Our target was a phage protein from Bacillaceae, with this sequence: MNEQQKEFMKKQKKMIVDSLKKYFPTIPLFEDEMAEDEEKEFIKNKKYLAFVLSMGDFTPSNLGNLTQSFSIDYYSEDRDDVDETLIDIISLVEKIPTVSFVRTTKMRARAANTDRFVDVVTLDFRRFVKYECRV

Its site combined a helical face, carrying Phe8, Lys11 and Met15, with neighboring loops and strands bearing Pro97, Phe128 and Lys130.

The binder began as this 93-residue minibinder: SNVSRNGLTPEEELAAKMQASDFLMLMFELEDELFEAMKHVKNPEEGYEAALRILKKHGVDVEKLSPSFIAFIKLMVPVLMADVEEERRRKRQ

A model of the two together, with the target as the first chain:
Amino acid sequence: MNEQQKEFMKKQKKMIVDSLKKYFPTIPLFEDEMAEDEEKEFIKNKKYLAFVLSMGDFTPSNLGNLTQSFSIDYYSEDRDDVDETLIDIISLVEKIPTVSFVRTTKMRARAANTDRFVDVVTLDFRRFVKYECRV
Amino acid sequence: SNVSRNGLTPEEELAAKMQASDFLMLMFELEDELFEAMKHVKNPEEGYEAALRILKKHGVDVEKLSPSFIAFIKLMVPVLMADVEEERRRKRQ
């Protein structure tokens, strides 16, 4: 059931990941959460710089179609080019057909039990996906 | 239509999404052929021209590609070229 649609979804997600890795090669990308060992490195040894990709909820679109939300969390520390980087991320990811930008949500988070602050921007997107549905 | 924020009706928005979905599906179906072609190109410009030849071979009217689809081909080609280089690196180990 849904074999072609599942393959499409995997390749669509892989294209998002590979595009981010190609165009932001110095920014490590994690799925769902940062790896624990890597987060320890950010706490101890280096400034935060990371993407975290999270696949979100489905909502109906039209007959035989779904919209799925997903987000990219952009972590950066002590940078003055956050907004410029955001428009590059938006422009890049929106080049993938079927993907649309929705909004950014900005926050500043304290790094663990330190006195360091990290800029965290959640970029929300949607993807259009087909599925097998009854007529 | 009750909504035209972008100047598109709901019908026009759906048609655009379906066209984008069909195009992306085709690009994914051709991924192995595109990957193989990227083994023989020296730079992204050659890669783009090879991708257009493959699309033309499979029935795409490349003269009528929208700017957004052209932008996607120009995104996907360097990604595939990087995948080719990564495969070559692994085979030499």

It met the target through its first and third helices. Nothing here was measured in a lab: every structure was computed, and every effect was judged from the predicted interface. Each design added mutations to the best binder so far, the running best.

Think of the first design, methionine in place of Leu14, leucine in place of Lys17 and alanine in place of Ser21, as a large downgrade to predicted binding. In the first helix, Leu14 had touched target Asn62, and the other two target Phe128. No reliable pose emerged, leaving the cause open.

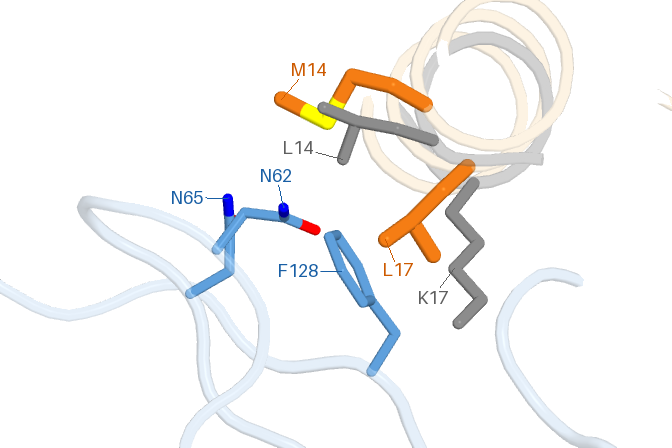
Methionine in place of Leu14 and leucine in place of Lys17, overlaid on the earlier pose, with old side chains gray, new ones orange, and target Asn62, Asn65 and Phe128 blue. Only one of the repeated predictions is pictured each time, with dashes for its possible hydrogen bonds; the description keeps to bonds found in a majority of the models.

Applied to the running best, methionine in place of Leu14, arginine in place of Phe28 and leucine in place of Ala82 strongly disfavored predicted binding. The binder could not be placed with confidence. Its Phe28, in the first helix, had rested against target Phe8, Lys11 and Gln12, where a positive charge may have been unwelcome.

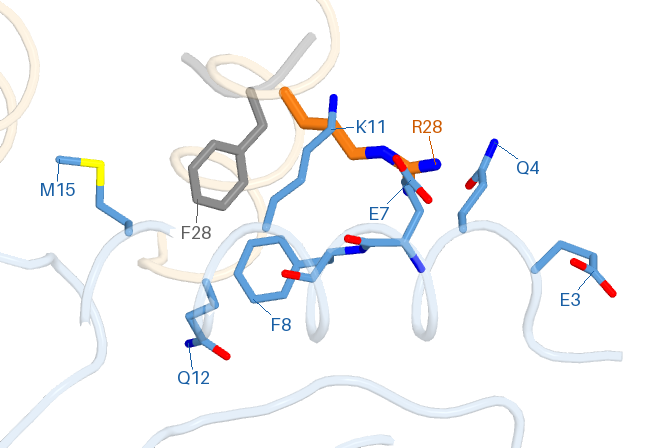
Arginine in place of Phe28, overlaid near target Phe8, Lys11 and Gln12.

Basically, tryptophan in place of Met25 pushed predicted binding nowhere. The larger side chain kept the first helix's contact with target Phe8 and also reached target Gln4, Gln5 and Lys130. Touching more surface was not enough, and the mutation was set aside.

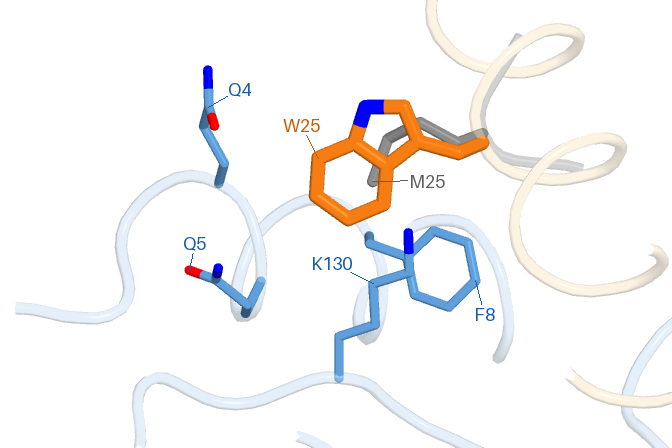
Tryptophan in place of Met25, with target Gln4, Gln5, Phe8 and Lys130.

The verdict on alanine in place of Leu14, tyrosine in place of Glu31 and aspartate in place of Phe69 was that predicted binding worsened greatly. No dependable pose remained. Glu31 had formed a salt bridge with target Lys11, and Phe69, in the third helix, had covered target Pro97; losing either could have mattered.

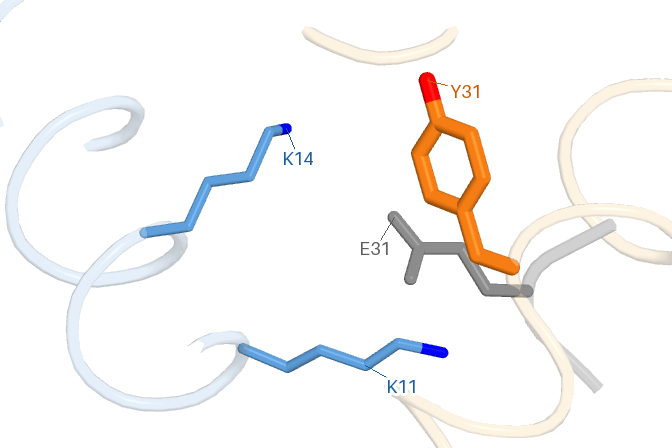
Tyrosine in place of Glu31, overlaid near target Lys11 and Lys14.

Next came glutamate in place of Ala71, methionine in place of Pro78 and lysine in place of Val79, with a very unfavorable predicted effect. The first two third-helix positions only grazed the target, before and after. Val79 had nestled against target Met15, Asp18 and Lys22; lysine kept the Met15 contact but approached target Lys14, suggesting repulsion.

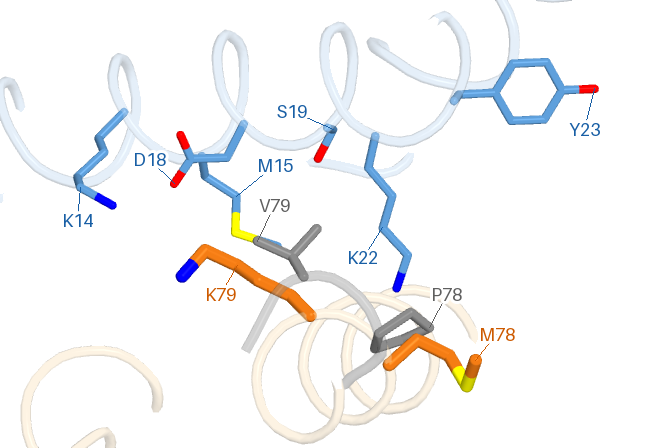
Lysine in place of Val79 and methionine in place of Pro78, with target Lys14, Met15 and Lys22.

Against the running best, tyrosine in place of Ser21 was predicted to bind more strongly. Serine had reached only target Phe128, whereas tyrosine also met target Phe8, Thr98 and Lys130. Its ring plausibly filled the space between the two phenylalanines. This design became the running best.

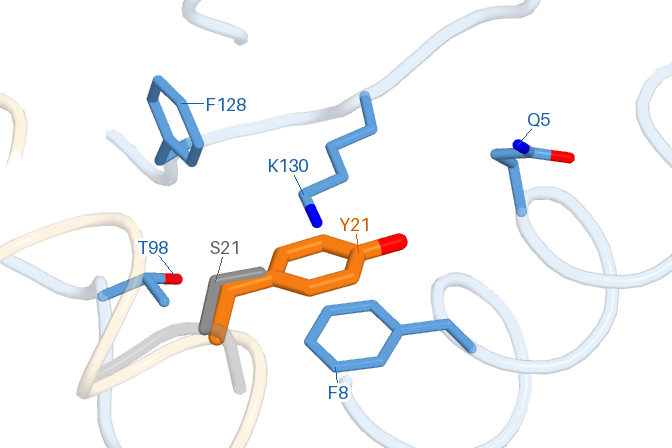
Tyrosine in place of Ser21, with target Phe8, Thr98, Phe128 and Lys130.

Think of glutamate in place of Leu14, lysine in place of Tyr21 and phenylalanine in place of Leu24 as a steep downgrade to modelled binding. The pose became uncertain. Two residues touching target Phe128 had become charged, and another, against target Phe8 and Pro97, had grown bulkier, so several explanations were possible.

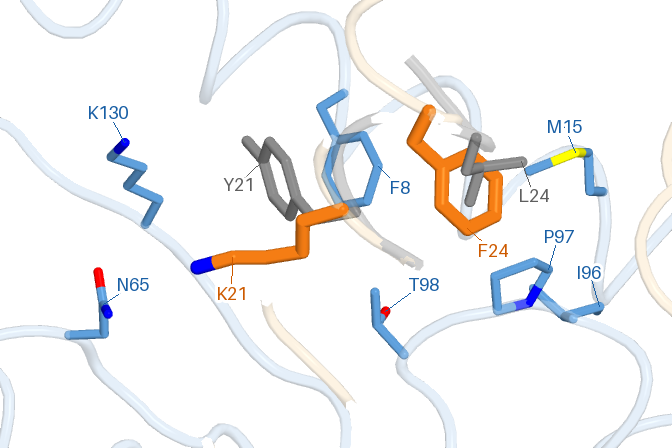
Lysine in place of Tyr21 and phenylalanine in place of Leu24, with target Phe8, Pro97 and Lys130.

Applied together, isoleucine in place of Tyr21, leucine in place of Phe28 and lysine in place of Leu75 heavily disfavored computed binding. Both rings had leaned on target Phe8, while the third helix's Leu75 had met target Leu92 and Lys95. Lost packing or charge repulsion might explain it, but there was no trustworthy pose to inspect.

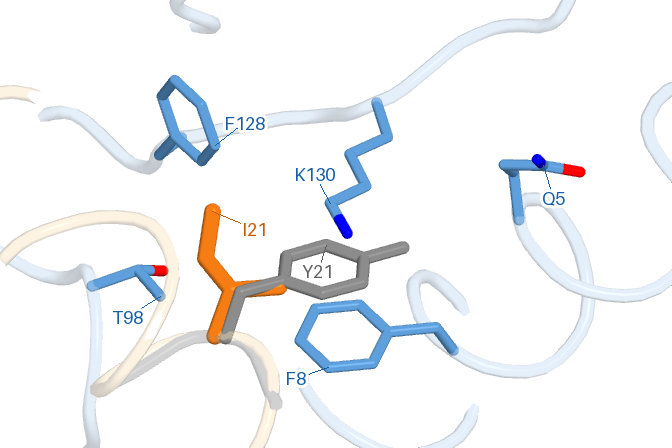
Isoleucine in place of Tyr21, overlaid near target Phe8 and Phe128.

Basically, glutamate in place of Met18, tryptophan in place of Met25 and alanine in place of Pro78 pushed predicted binding upward. Glutamate, in the first helix, kept methionine's contact with target Phe128 but not target Lys130. Tryptophan reached beyond target Phe8 to Gln4 and Glu7. Alanine, like proline, only brushed target Lys22 and Tyr23, though it may have suited the helix better. No single mutation could be credited, and all three joined the running best.

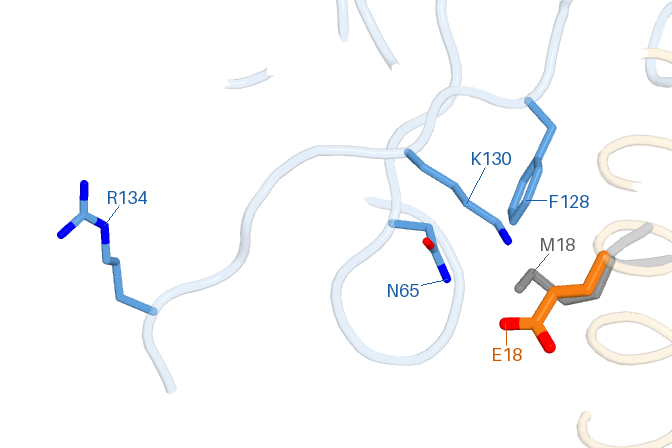
Glutamate in place of Met18, with target Asn65, Phe128 and Lys130.

For tyrosine in place of Phe23, asparagine in place of Trp25 and lysine in place of Val79, the computed verdict was much worse binding. The binder shifted, its position 23 lost a faint touch on target Pro97, and asparagine retained only target Phe8. Lysine gained a salt bridge to target Asp18 but again sat near the like charge of target Lys14.

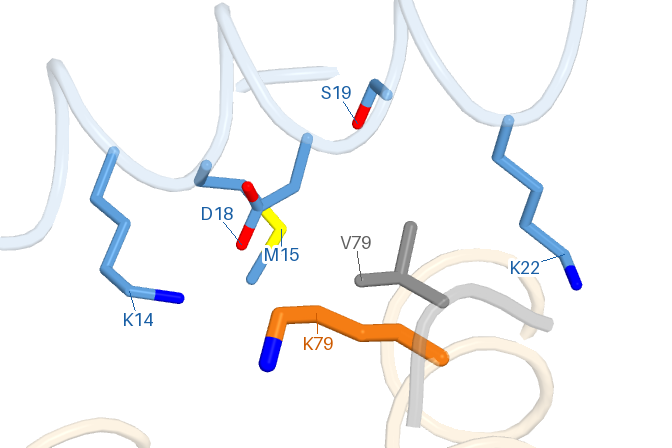
Lysine in place of Val79, with target Lys14, Met15 and Asp18.

Then came aspartate in place of Glu18, alanine in place of Leu24 and leucine in place of Phe28, with an unfavorable predicted effect. Aspartate traded target Phe128 for a salt bridge to target Lys130, and alanine no longer reached target Gln12. Leucine kept phenylalanine's neighbors. All three side chains were smaller, perhaps leaving a looser fit.

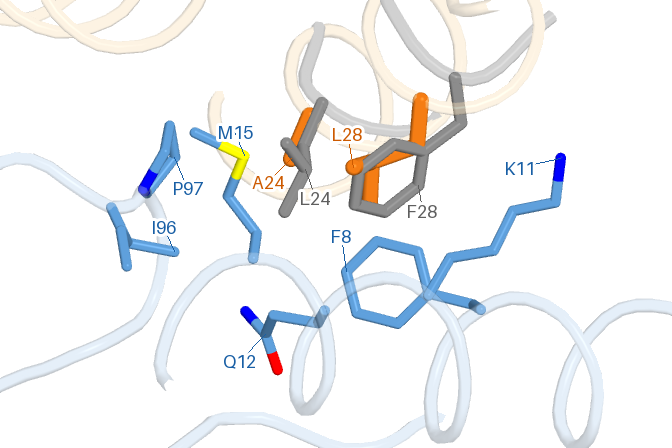
Leucine in place of Phe28 and alanine in place of Leu24, with target Phe8, Gln12 and Pro97.

Compared with the running best, glutamate in place of Lys17, serine in place of Tyr21 and methionine in place of Trp25 gave weaker modelled binding. Glutamate stayed against target Phe128, but serine gave up target Phe8 and Lys130, and methionine lost target Glu7. That agreed with tyrosine's earlier benefit without isolating it.

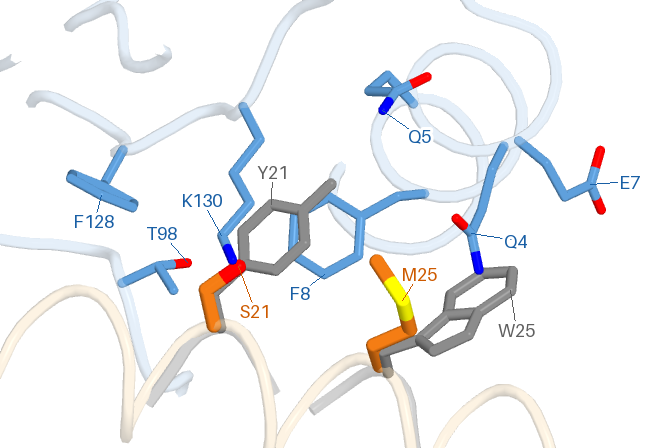
Serine in place of Tyr21 and methionine in place of Trp25, with target Glu7, Phe8 and Phe128.

Think of arginine in place of Tyr21 as a major downgrade to expected binding. This mutation alone left no convincing pose. Tyrosine had lain among target Phe8, Phe128 and Lys130, and a positive charge probably fitted poorly beside two nonpolar rings and a lysine.

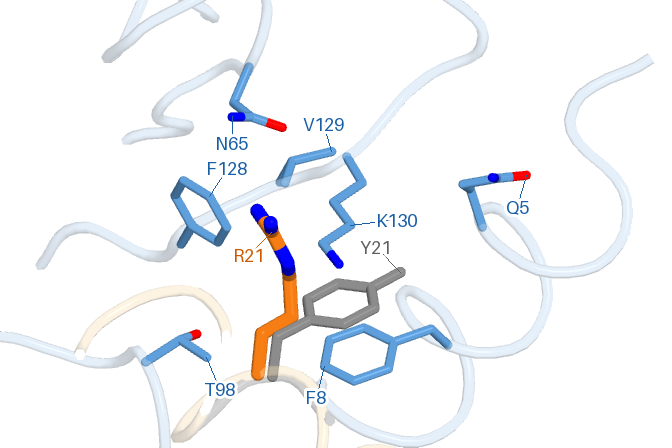
Arginine in place of Tyr21, overlaid near target Phe8, Phe128 and Lys130.

Applied to the running best, glutamate in place of Leu24 was about neutral for predicted binding. It preserved leucine's contacts with target Phe8 and Pro97, and hydrogen-bonded to target Gln12 and Thr98, including the latter's backbone. Those bonds may have offset the cost of tucking a charge into the interface. Leucine stayed.

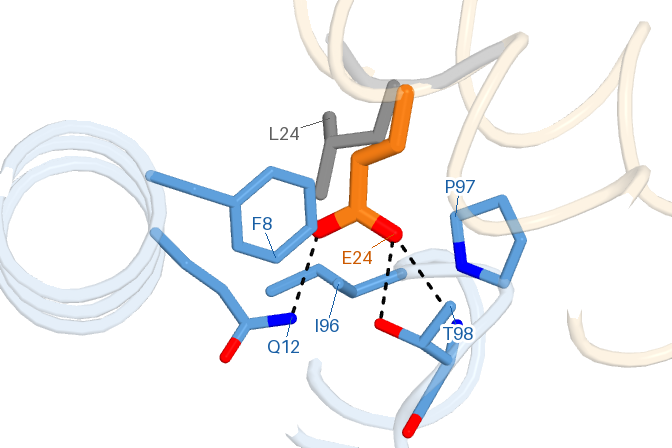
Glutamate in place of Leu24, with target Phe8, Gln12, Pro97 and Thr98.

Basically, serine in place of Ala20, valine in place of Phe28 and phenylalanine in place of Leu75 pushed computed binding sharply downward. Serine sat more snugly than alanine against target Pro97 and Thr98. However, valine lost target Gln12 and Met15, and phenylalanine lost target Tyr23 and Leu92, so thinner packing on both helices was a possible cause.

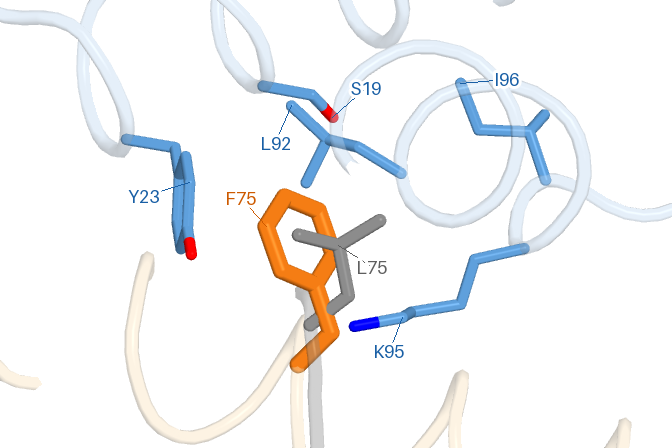
Phenylalanine in place of Leu75, with target Ser19, Tyr23, Leu92 and Lys95.

The verdict on methionine in place of Tyr21 was that predicted binding worsened. Methionine kept all of tyrosine's partners and added target Thr98 and Val129, but binder Leu14 and Glu18 came away from target Phe128. A flexible chain apparently supported this patch less well than a flat ring.

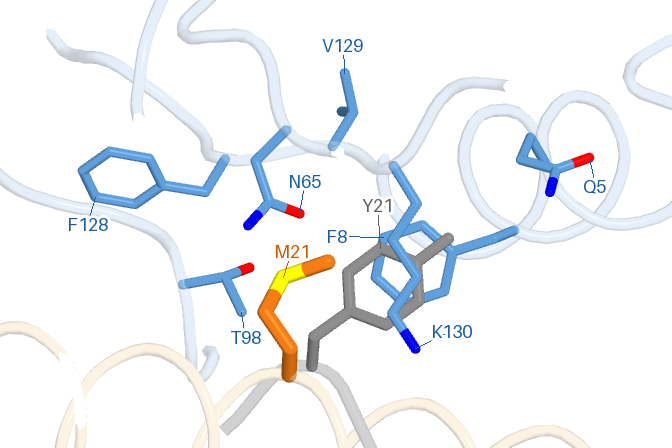
Methionine in place of Tyr21, with target Phe8, Thr98, Phe128 and Val129.

Next were isoleucine in place of Leu14, threonine in place of Trp25 and aspartate in place of Ala78, with a roughly neutral predicted effect. Isoleucine exchanged target Leu63 and Phe128 for Asn62, threonine merely skimmed target Phe8, and aspartate hydrogen-bonded to target Tyr23. Gains may have balanced losses, or these positions mattered little. None was kept.

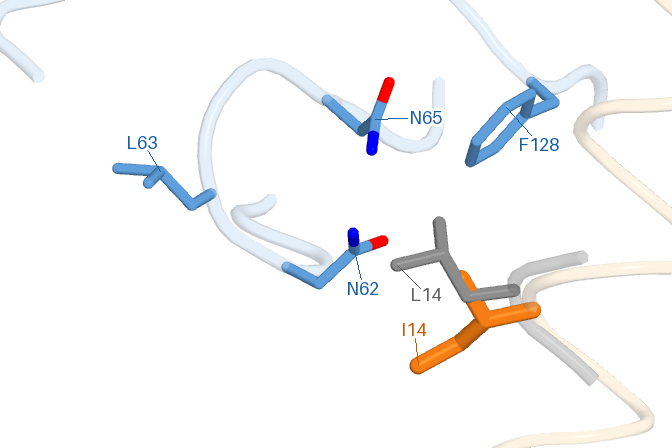
Isoleucine in place of Leu14, with target Asn62, Leu63 and Phe128.

Against the running best, threonine in place of Phe28 gave far weaker predicted binding. The ring had spanned target Phe8, Lys11, Gln12 and Met15, of which threonine reached only Lys11. Salt bridges from binder Asp22 to target Lys130 and binder Glu31 to target Lys11 also disappeared, with Glu31 turning to target Lys14. A small polar residue seemingly could not cover this surface.

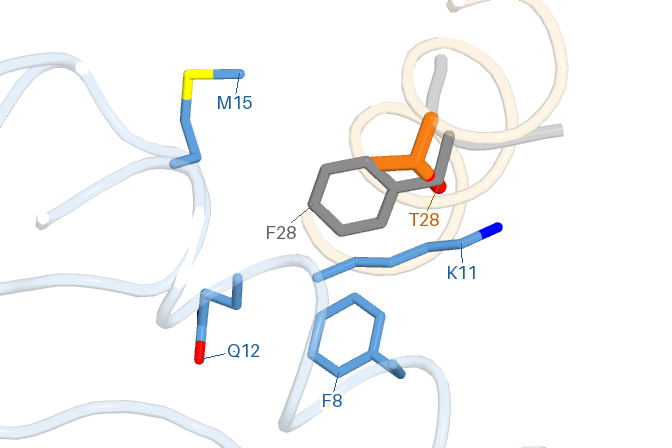
Threonine in place of Phe28, with target Phe8, Lys11, Gln12 and Met15.

The best design overall carried glutamate in place of Met18, tyrosine in place of Ser21, tryptophan in place of Met25 and alanine in place of Pro78. Its interface was confidently modelled, and its predicted binding was far better than the starting design's.

Its sequence was: SNVSRNGLTPEEELAAKEQAYDFLWLMFELEDELFEAMKHVKNPEEGYEAALRILKKHGVDVEKLSPSFIAFIKLMVAVLMADVEEERRRKRQ

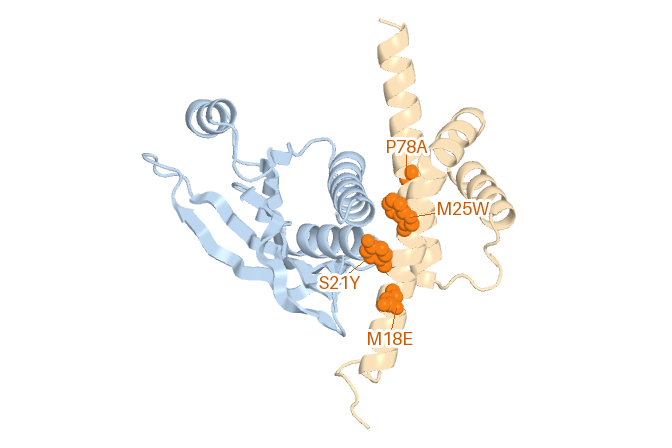
The whole final complex, with the target pale blue, the binder pale orange and the mutated side chains as orange spheres.

So what did this target want? The predictions favored two aromatic anchors on the binder's first helix: tyrosine at 21, between target Phe8 and Phe128, and phenylalanine at 28, across target Phe8, Lys11, Gln12 and Met15. Single mutations supported both. Less directly tested were the binder's acidic Asp22 and Glu31, paired with target lysines, and its nonpolar Phe72, Leu75, Met76 and Val79, lining the patch around target Met15 and Leu92.

Binder position 24 accepted leucine or a hydrogen-bonding glutamate, and positions 14, 25 and 78 showed some latitude. The predictions argued against positive charge at binder position 21, a small side chain at 28 and, from combined mutations only, lysine at 79. Above all, they favored keeping both rings well seated over simply touching more of the target.